# Side-chain replacements in a minibinder against a *Paenibacillus* DUF3221 protein

The target was a DUF3221 domain-containing protein from *Paenibacillus*.

Target sequence: MILFASLLGLCGCTTSVNDERVVAKSDHWIVTIDLVYKKGEYEEVPSIQYIGEDLVDEKVEINILHPNNSSTSNTLHVSIKPNEVIQLPTRSSVEDWRDIESVIVTWGVEEEILIFE

Starting binder sequence: MTENERRIVEFAKDVYGEDAEVKHIAKIGEFLYYVVSRVREDGRTVYYEQEVIVPPNGIYSQMHKDRPYTEEEAERVMEELRRLEAEARRRAAQ

The predicted pose of the binder on its target:
Amino acid sequence: MILFASLLGLCGCTTSVNDERVVAKSDHWIVTIDLVYKKGEYEEVPSIQYIGEDLVDEKVEINILHPNNSSTSNTLHVSIKPNEVIQLPTRSSVEDWRDIESVIVTWGVEEEILIFE
Amino acid sequence: MTENERRIVEFAKDVYGEDAEVKHIAKIGEFLYYVVSRVREDGRTVYYEQEVIVPPNGIYSQMHKDRPYTEEEAERVMEELRRLEAEARRRAAQ
């Protein structure tokens, strides 16, 4: 699967598009997920922003849980500065989900469960 | 094995455990790879595909934890990835 081909496919759609945005937040993180519906499937467009004060130079794992025990995991090995926004790969969902059950971010020995806005 | 491929193997072991075995790495773009790994999970052998991005300053990936492949499915995925990789090489050769 080619990430850039997914981006090019967002325009010119003949079907109805219903966009939703989910924002979840904790003391150190903001996760934003845009949900784009087209042609009978959803695309998840995730990003994560670090809002803490210290450099994060540890593995970061972002788990996005959906109903029916479905999940997406993103794992980052990058240095993350305060307020840095990282765009994550776009994923197509094979099921109709507009409900994200939880977002959990772990790094080092820390874990935060993000609160939906 | 290139340096980025070494980084991908170490990354896969960090994600899945030291027993994980990378079966195929397909370079699709300048920073973009698709990676198939064999993983022992709950007493079973399953396969996972990841999109892996290796920019100069790091490495990151995405996978669906609810979408493990059987060996037969993984073989089909790897065959398709070989085709995509061959296409990507032709484009890069101009």

All structures and outcomes described here were predicted by computation, and none was tested experimentally.

## 1. Candidate p.Gln62Arg

After p.Gln62Arg, in its fourth strand, the binder was predicted to lose affinity relative to the starting design, which served as the initial reference. A neutral amide gave way to a longer, positively charged side chain. Neither design could be placed reliably on the target, so no contact explained the loss, and Gln62 was kept.

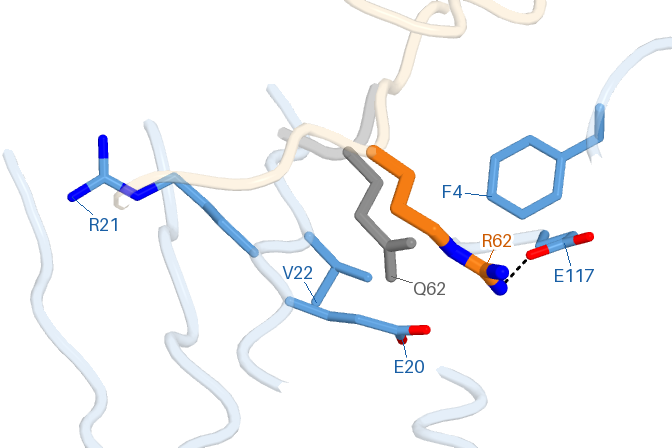
The p.Gln62Arg site, with the old side chain in gray, the new in orange, and target residues including Glu20, Arg21 and Glu117 in blue. Each close-up shows one of several predicted models, with close polar atoms joined by dashes; only those that persist from model to model count as bonds in the text.

## 2. Candidate p.Leu32Tyr with p.Met63Tyr

Relative to the reference, the candidate carrying p.Leu32Tyr and p.Met63Tyr was expected to bind worse. Bulky aromatic rings replaced aliphatic side chains in the binder's second and fourth strands. The binding mode remained uncertain, and both replacements were dropped without either being identifiable as the cause.

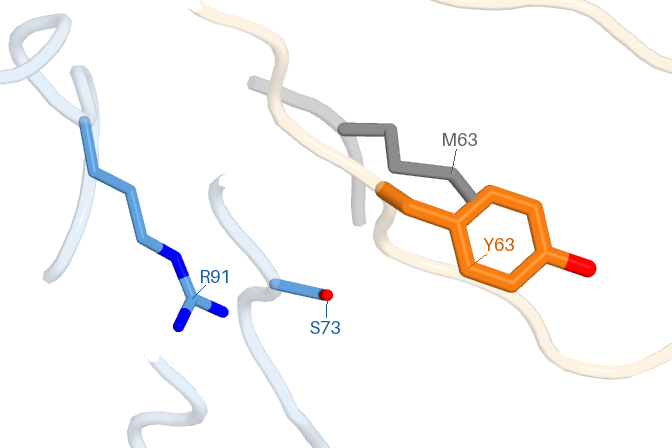
The p.Met63Tyr replacement with target Ser73 and Arg91.

## 3. Candidate p.Tyr34Glu with p.Tyr60Phe

Together, p.Tyr34Glu and p.Tyr60Phe were predicted to make the binder hold the target about as tightly as before. The former put a carboxylate in the second strand, and the latter removed a hydroxyl from the fourth. Parity between two designs with unresolved binding modes said little about either position, and the reference stood.

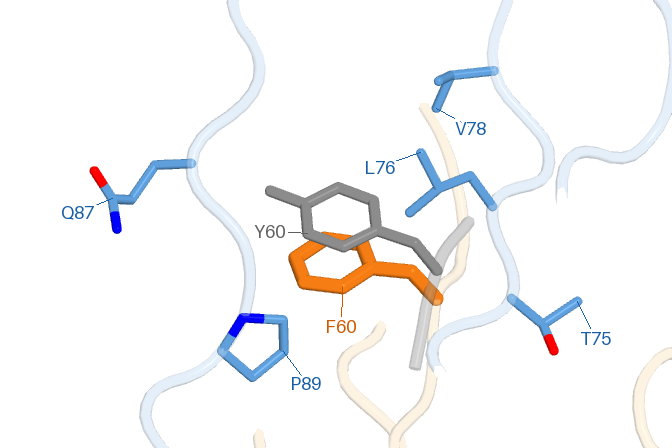
The p.Tyr60Phe replacement with target Leu76, Val78, Gln87 and Pro89.

## 4. Candidate p.Phe11Arg

The p.Phe11Arg replacement was computed to leave the binder less able to bind the target. It exchanged a hydrophobic ring in the first helix for a charged group. Losing nonpolar surface may have mattered, although no trustworthy complex was available to show this. Phe11 was retained.

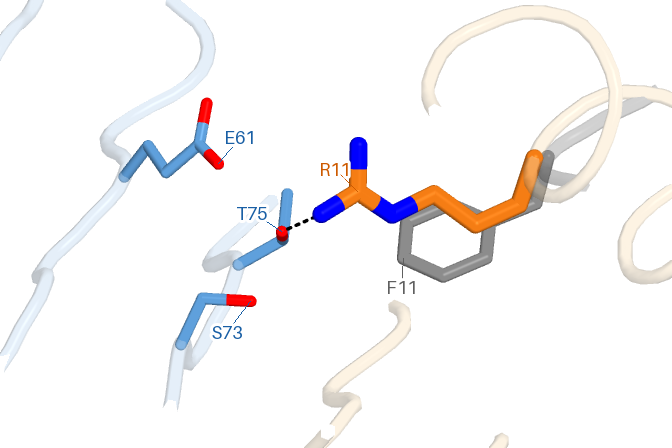
The p.Phe11Arg replacement with target Glu61, Ser73 and Thr75.

## 5. Candidate p.Phe11Met with p.Glu51Arg

After p.Phe11Met and p.Glu51Arg, the binder showed a loss in predicted affinity. Methionine kept the helix position nonpolar but removed its ring, while arginine reversed a charge in the third strand. With the interface still undefined, contacts offered no explanation, and neither replacement was carried forward.

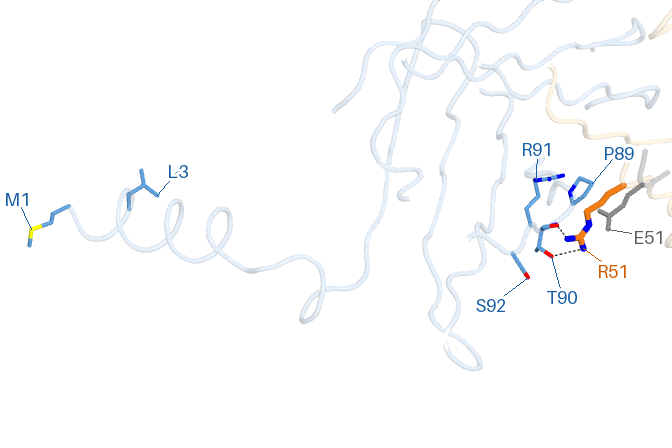
The p.Glu51Arg replacement with target Pro89, Thr90, Arg91 and Ser92.

## 6. Candidate p.Lys65Asn with p.Asp66Thr

Compared with the reference, the combination of p.Lys65Asn and p.Asp66Thr was modelled as binding worse. It neutralized adjacent, opposite charges in the loop after the binder's fourth strand. No dependable geometry emerged to account for the result, and both charged residues stayed.

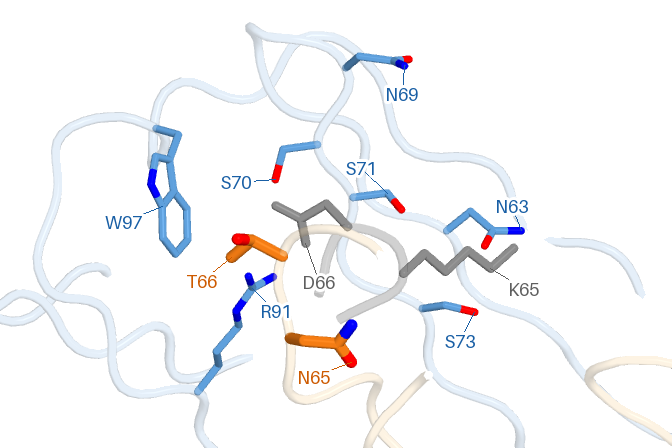
The p.Lys65Asn and p.Asp66Thr replacements with target Asn63, Ser70, Ser71 and Ser73.

## 7. Candidate p.Leu32Pro with p.Ile59Met

In the prediction, p.Leu32Pro and p.Ile59Met made the binder hold the target less tightly. Proline lacks a backbone amide hydrogen and could have disturbed the second strand, while methionine removed a β-branched side chain from the fourth. Either might have destabilized the sheet, but the complex remained unresolved. The pair was discarded.

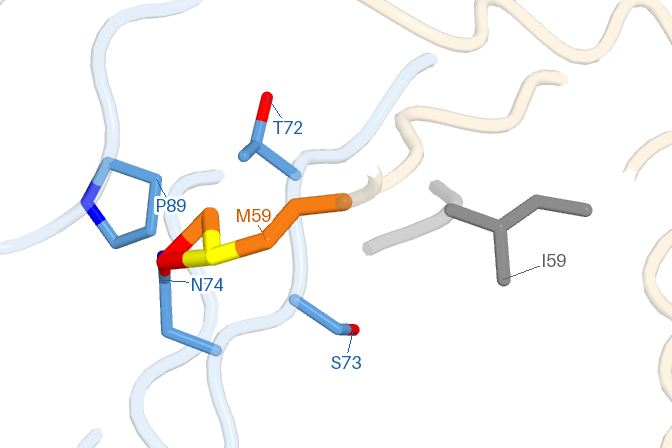
The p.Ile59Met replacement with target Thr72, Ser73, Asn74 and Pro89.

## 8. Candidate p.Glu51Thr with p.His64Glu

The p.Glu51Thr and p.His64Glu replacements were predicted to leave the binder far better able to bind the target, and this candidate became the reference. Where its parent had no well-defined position, it docked with Thr51, in the third strand, against target Pro89. Glu64, in the fourth strand, formed a salt bridge with target Arg91.

Both contacts made chemical sense. A small, uncharged threonine plausibly suited the nonpolar proline ring better than a glutamate did, and the new carboxylate complemented the arginine. This comparison alone could not divide the credit between them.

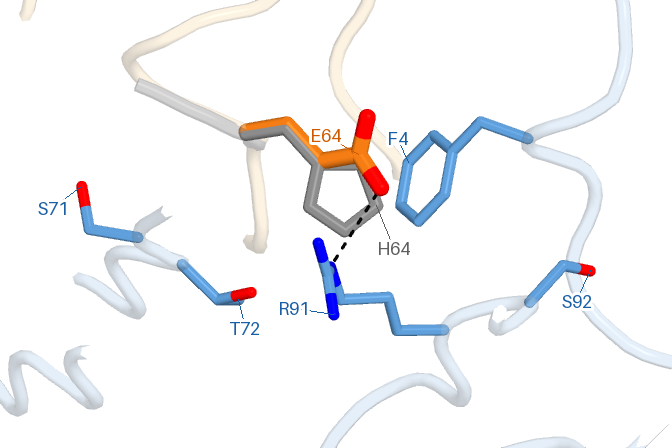
The p.His64Glu replacement with target Ser71, Thr72, Arg91 and Ser92.

## 9. Candidate p.Met63His

After p.Met63His, the binder showed a gain in computed affinity, and the replacement entered the reference. Methionine and histidine at this fourth-strand position both hydrogen-bonded through the backbone to the backbone of target Ser73, so the contacts did not explain the gain. A more polar side chain may simply have been better suited to the site.

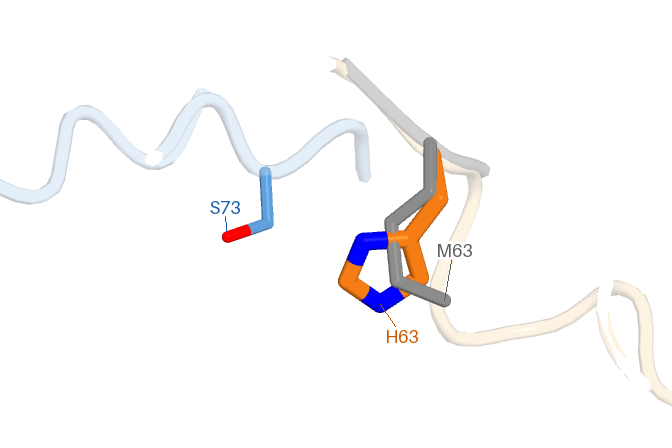
The p.Met63His replacement with target Ser73.

## 10. Candidate p.Tyr60Glu

Relative to the reference, p.Tyr60Glu was expected to bind far worse, and it was rejected. Binder Tyr60 had reached from the fourth strand to lie against target Leu76, Ile86, Leu88 and Pro89, while hydrogen-bonding to the backbone of Gln87. With glutamate there, the binder no longer docked reliably.

The likely cause was the exchange of an aromatic ring for a charge at a hydrophobic patch. Phenylalanine had kept the ring in candidate 3 without evident cost, although that paired replacement in a poorly defined complex was weak support.

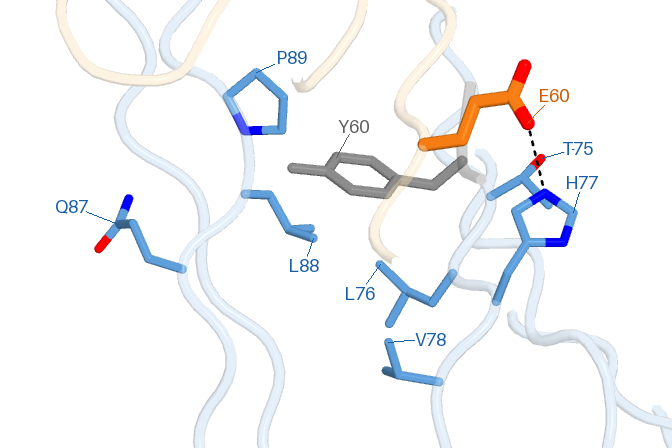
The p.Tyr60Glu replacement with target Leu76, Gln87, Leu88 and Pro89.

## 11. Candidate p.Thr51Tyr with p.Lys65Arg

Jointly, p.Thr51Tyr and p.Lys65Arg were predicted to make the binder hold the target far less tightly. In the reference, binder Thr51 had touched target Pro89, while Lys65 had paired its backbone with target Ser71 and rested against Ser73. The candidate had no convincing bound arrangement. Tyrosine may have been too large for the space beside the proline, or arginine may have fitted the loop contacts poorly. The two effects could not be separated, and neither replacement was kept.

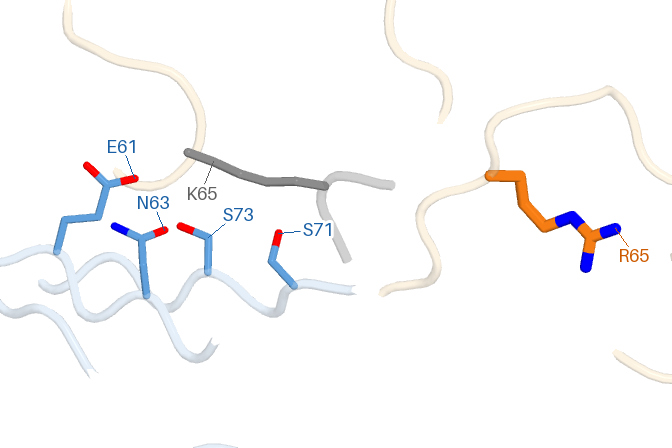
The p.Lys65Arg replacement with target Glu61, Asn63, Ser71 and Ser73.

## 12. Candidate p.Glu64His

The p.Glu64His reversion was computed to leave the binder far less able to bind the target. Histidine hydrogen-bonded to the backbone of target Ser71, and both packed against and hydrogen-bonded to Thr72 and Arg91, but the salt bridge was gone. Binder Lys65 and Asp66 also lost their hydrogen bonds to the Ser71 backbone.

This candidate isolated one replacement from candidate 8 and showed that Glu64, which was retained, mattered in its own right. Its charge pairing probably helped to seat the following loop, a role that the contacts of histidine did not fill.

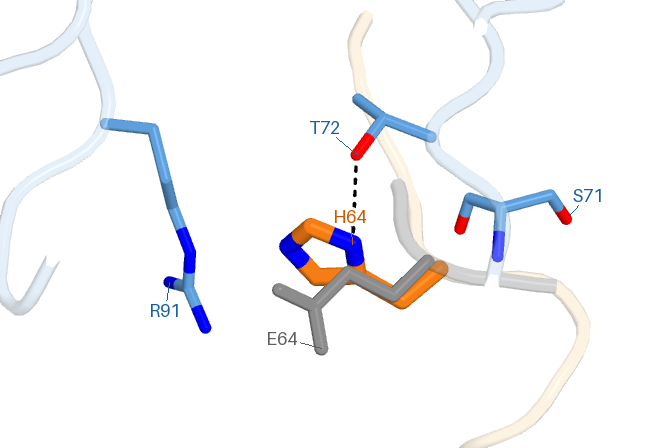
The p.Glu64His replacement with target Ser71, Thr72 and Arg91.

## 13. Candidate p.Tyr16Phe with p.Ser61Gly

After p.Tyr16Phe and p.Ser61Gly, the binder showed a large gain in predicted affinity, and both replacements joined the reference. Position 16, in the first helix, made no persistent target contact with either ring. Position 61, in the fourth strand, kept its backbone pairing with target Thr75. Elsewhere, binder Asp14 and Ile59 ceased to pack against target His77.

No new contact accounted for the gain. Removing the serine side chain or the tyrosine hydroxyl might have let helix and strand settle more favorably, but neither replacement was examined alone.

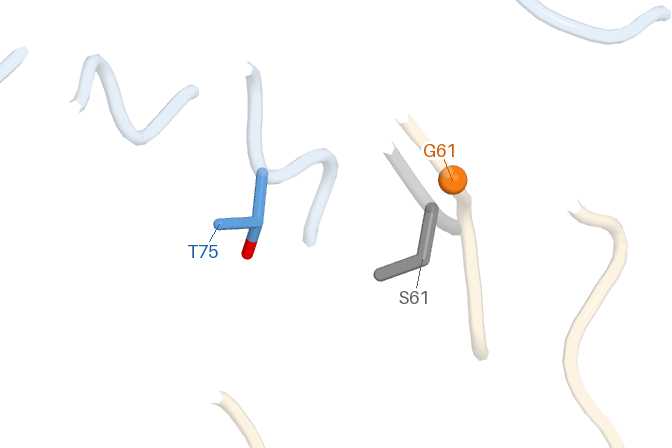
The p.Ser61Gly replacement with target Thr75.

## 14. Candidate p.Leu32Glu with p.Asp66Asn

Against the reference, the candidate with p.Leu32Glu and p.Asp66Asn was modelled as binding far worse, and it was set aside. Its placement on the target became uncertain. Binder Asp66 had lain against target Ser70 and hydrogen-bonded to the Ser71 backbone, an arrangement a neutral amide may have supported less well. Leu32 had made no lasting target contact, so any harm from glutamate there was presumably indirect, perhaps through the binder's own fold.

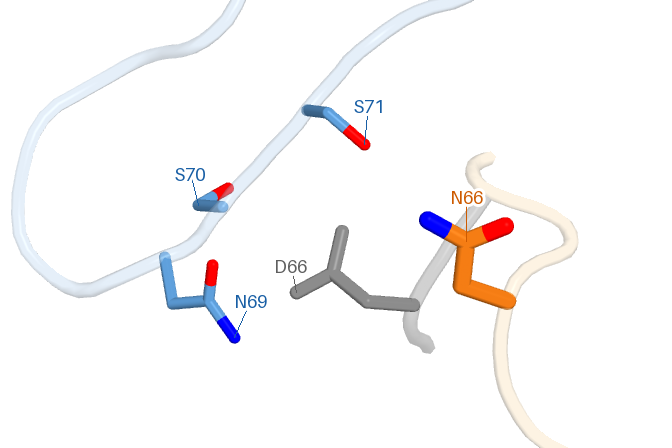
The p.Asp66Asn replacement with target Asn69, Ser70 and Ser71.

## 15. Candidate p.His63Leu with p.Glu64Thr

In the model, p.His63Leu and p.Glu64Thr made the binder hold the target less tightly, leaving the reference unchanged. Leu63 preserved the backbone pairing with target Ser73. Thr64 still packed against target Arg91, but offered a hydrogen bond in place of the salt bridge. Binder Gln62 gained packing with target Thr72 and Asp66 a hydrogen bond to target Ser70, whereas Lys65 lost its hydrogen bond to target Asn63.

As in candidate 12, neutral contacts appeared not to compensate for the charge pair, although the loss of His63 could also have contributed.

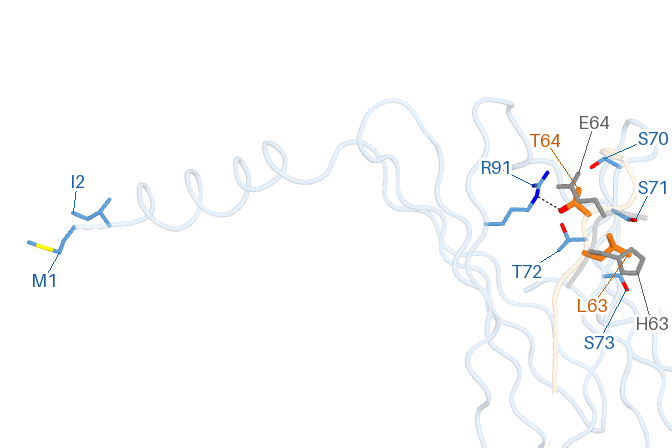
The p.His63Leu and p.Glu64Thr replacements with target Ser70, Thr72, Ser73 and Arg91.

## 16. Candidate p.Glu49Lys with p.Arg67Ala

The p.Glu49Lys and p.Arg67Ala replacements were expected to leave the binder about as able to bind the target as before, and they were not adopted. Neither the third-strand position 49 nor the loop position 67 engaged the target consistently, before or after. This probably explained why reversing one charge and removing another was tolerated.

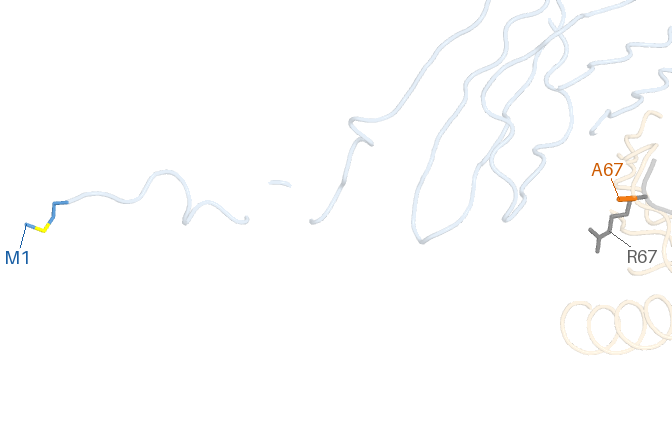
The p.Arg67Ala replacement with target Met1.

## The resulting design and the target's preferences

Candidate 13 was the best design overall and was predicted to bind far better than the start. It carried p.Tyr16Phe, p.Glu51Thr, p.Ser61Gly, p.Met63His and p.His64Glu, and its interface was modelled with confidence.

Final binder sequence: MTENERRIVEFAKDVFGEDAEVKHIAKIGEFLYYVVSRVREDGRTVYYEQTVIVPPNGIYGQHEKDRPYTEEEAERVMEELRRLEAEARRRAAQ

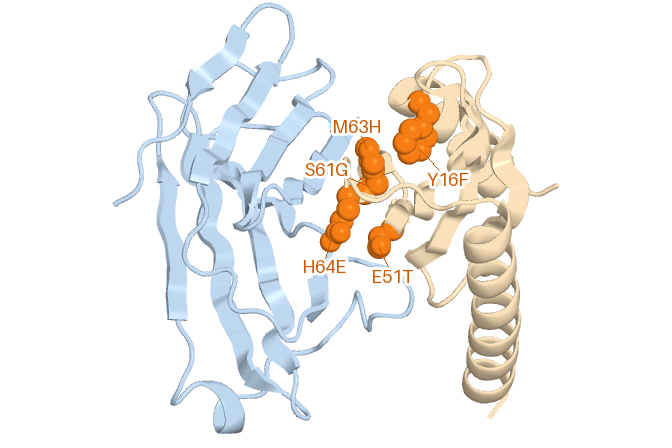
The final complex, with the target in pale blue, the binder in pale orange and side chains differing from the start as orange spheres.

The predictions favored a binder that paired antiparallel with a target strand, the backbones of Ile59, Gly61, His63 and Lys65 bonding to target His77, Thr75, Ser73 and Ser71, respectively. Histidine was preferred to methionine at 63, and Gly61 was favored in combination with Phe16.

The clearest side-chain preferences were for glutamate at 64, opposite target Arg91, and an aromatic ring at 60, against target Leu76, Ile86 and Pro89. The small Thr51 and neutral Gln62 also met that proline, with Gln62 hydrogen-bonding to target Asn74. From the binder's helix, nonpolar Phe11 and Val15 covered target Thr75, while Asp14 formed a salt bridge with target Lys59 and a hydrogen bond with His77.

The predictions argued against neutralizing binder position 64, placing glutamate at 60, or introducing arginine at 11 or 62. Less directly, because the evidence came from paired replacements, they favored avoiding bulky residues at 51 and leaving Leu32, Lys65 and Asp66 intact.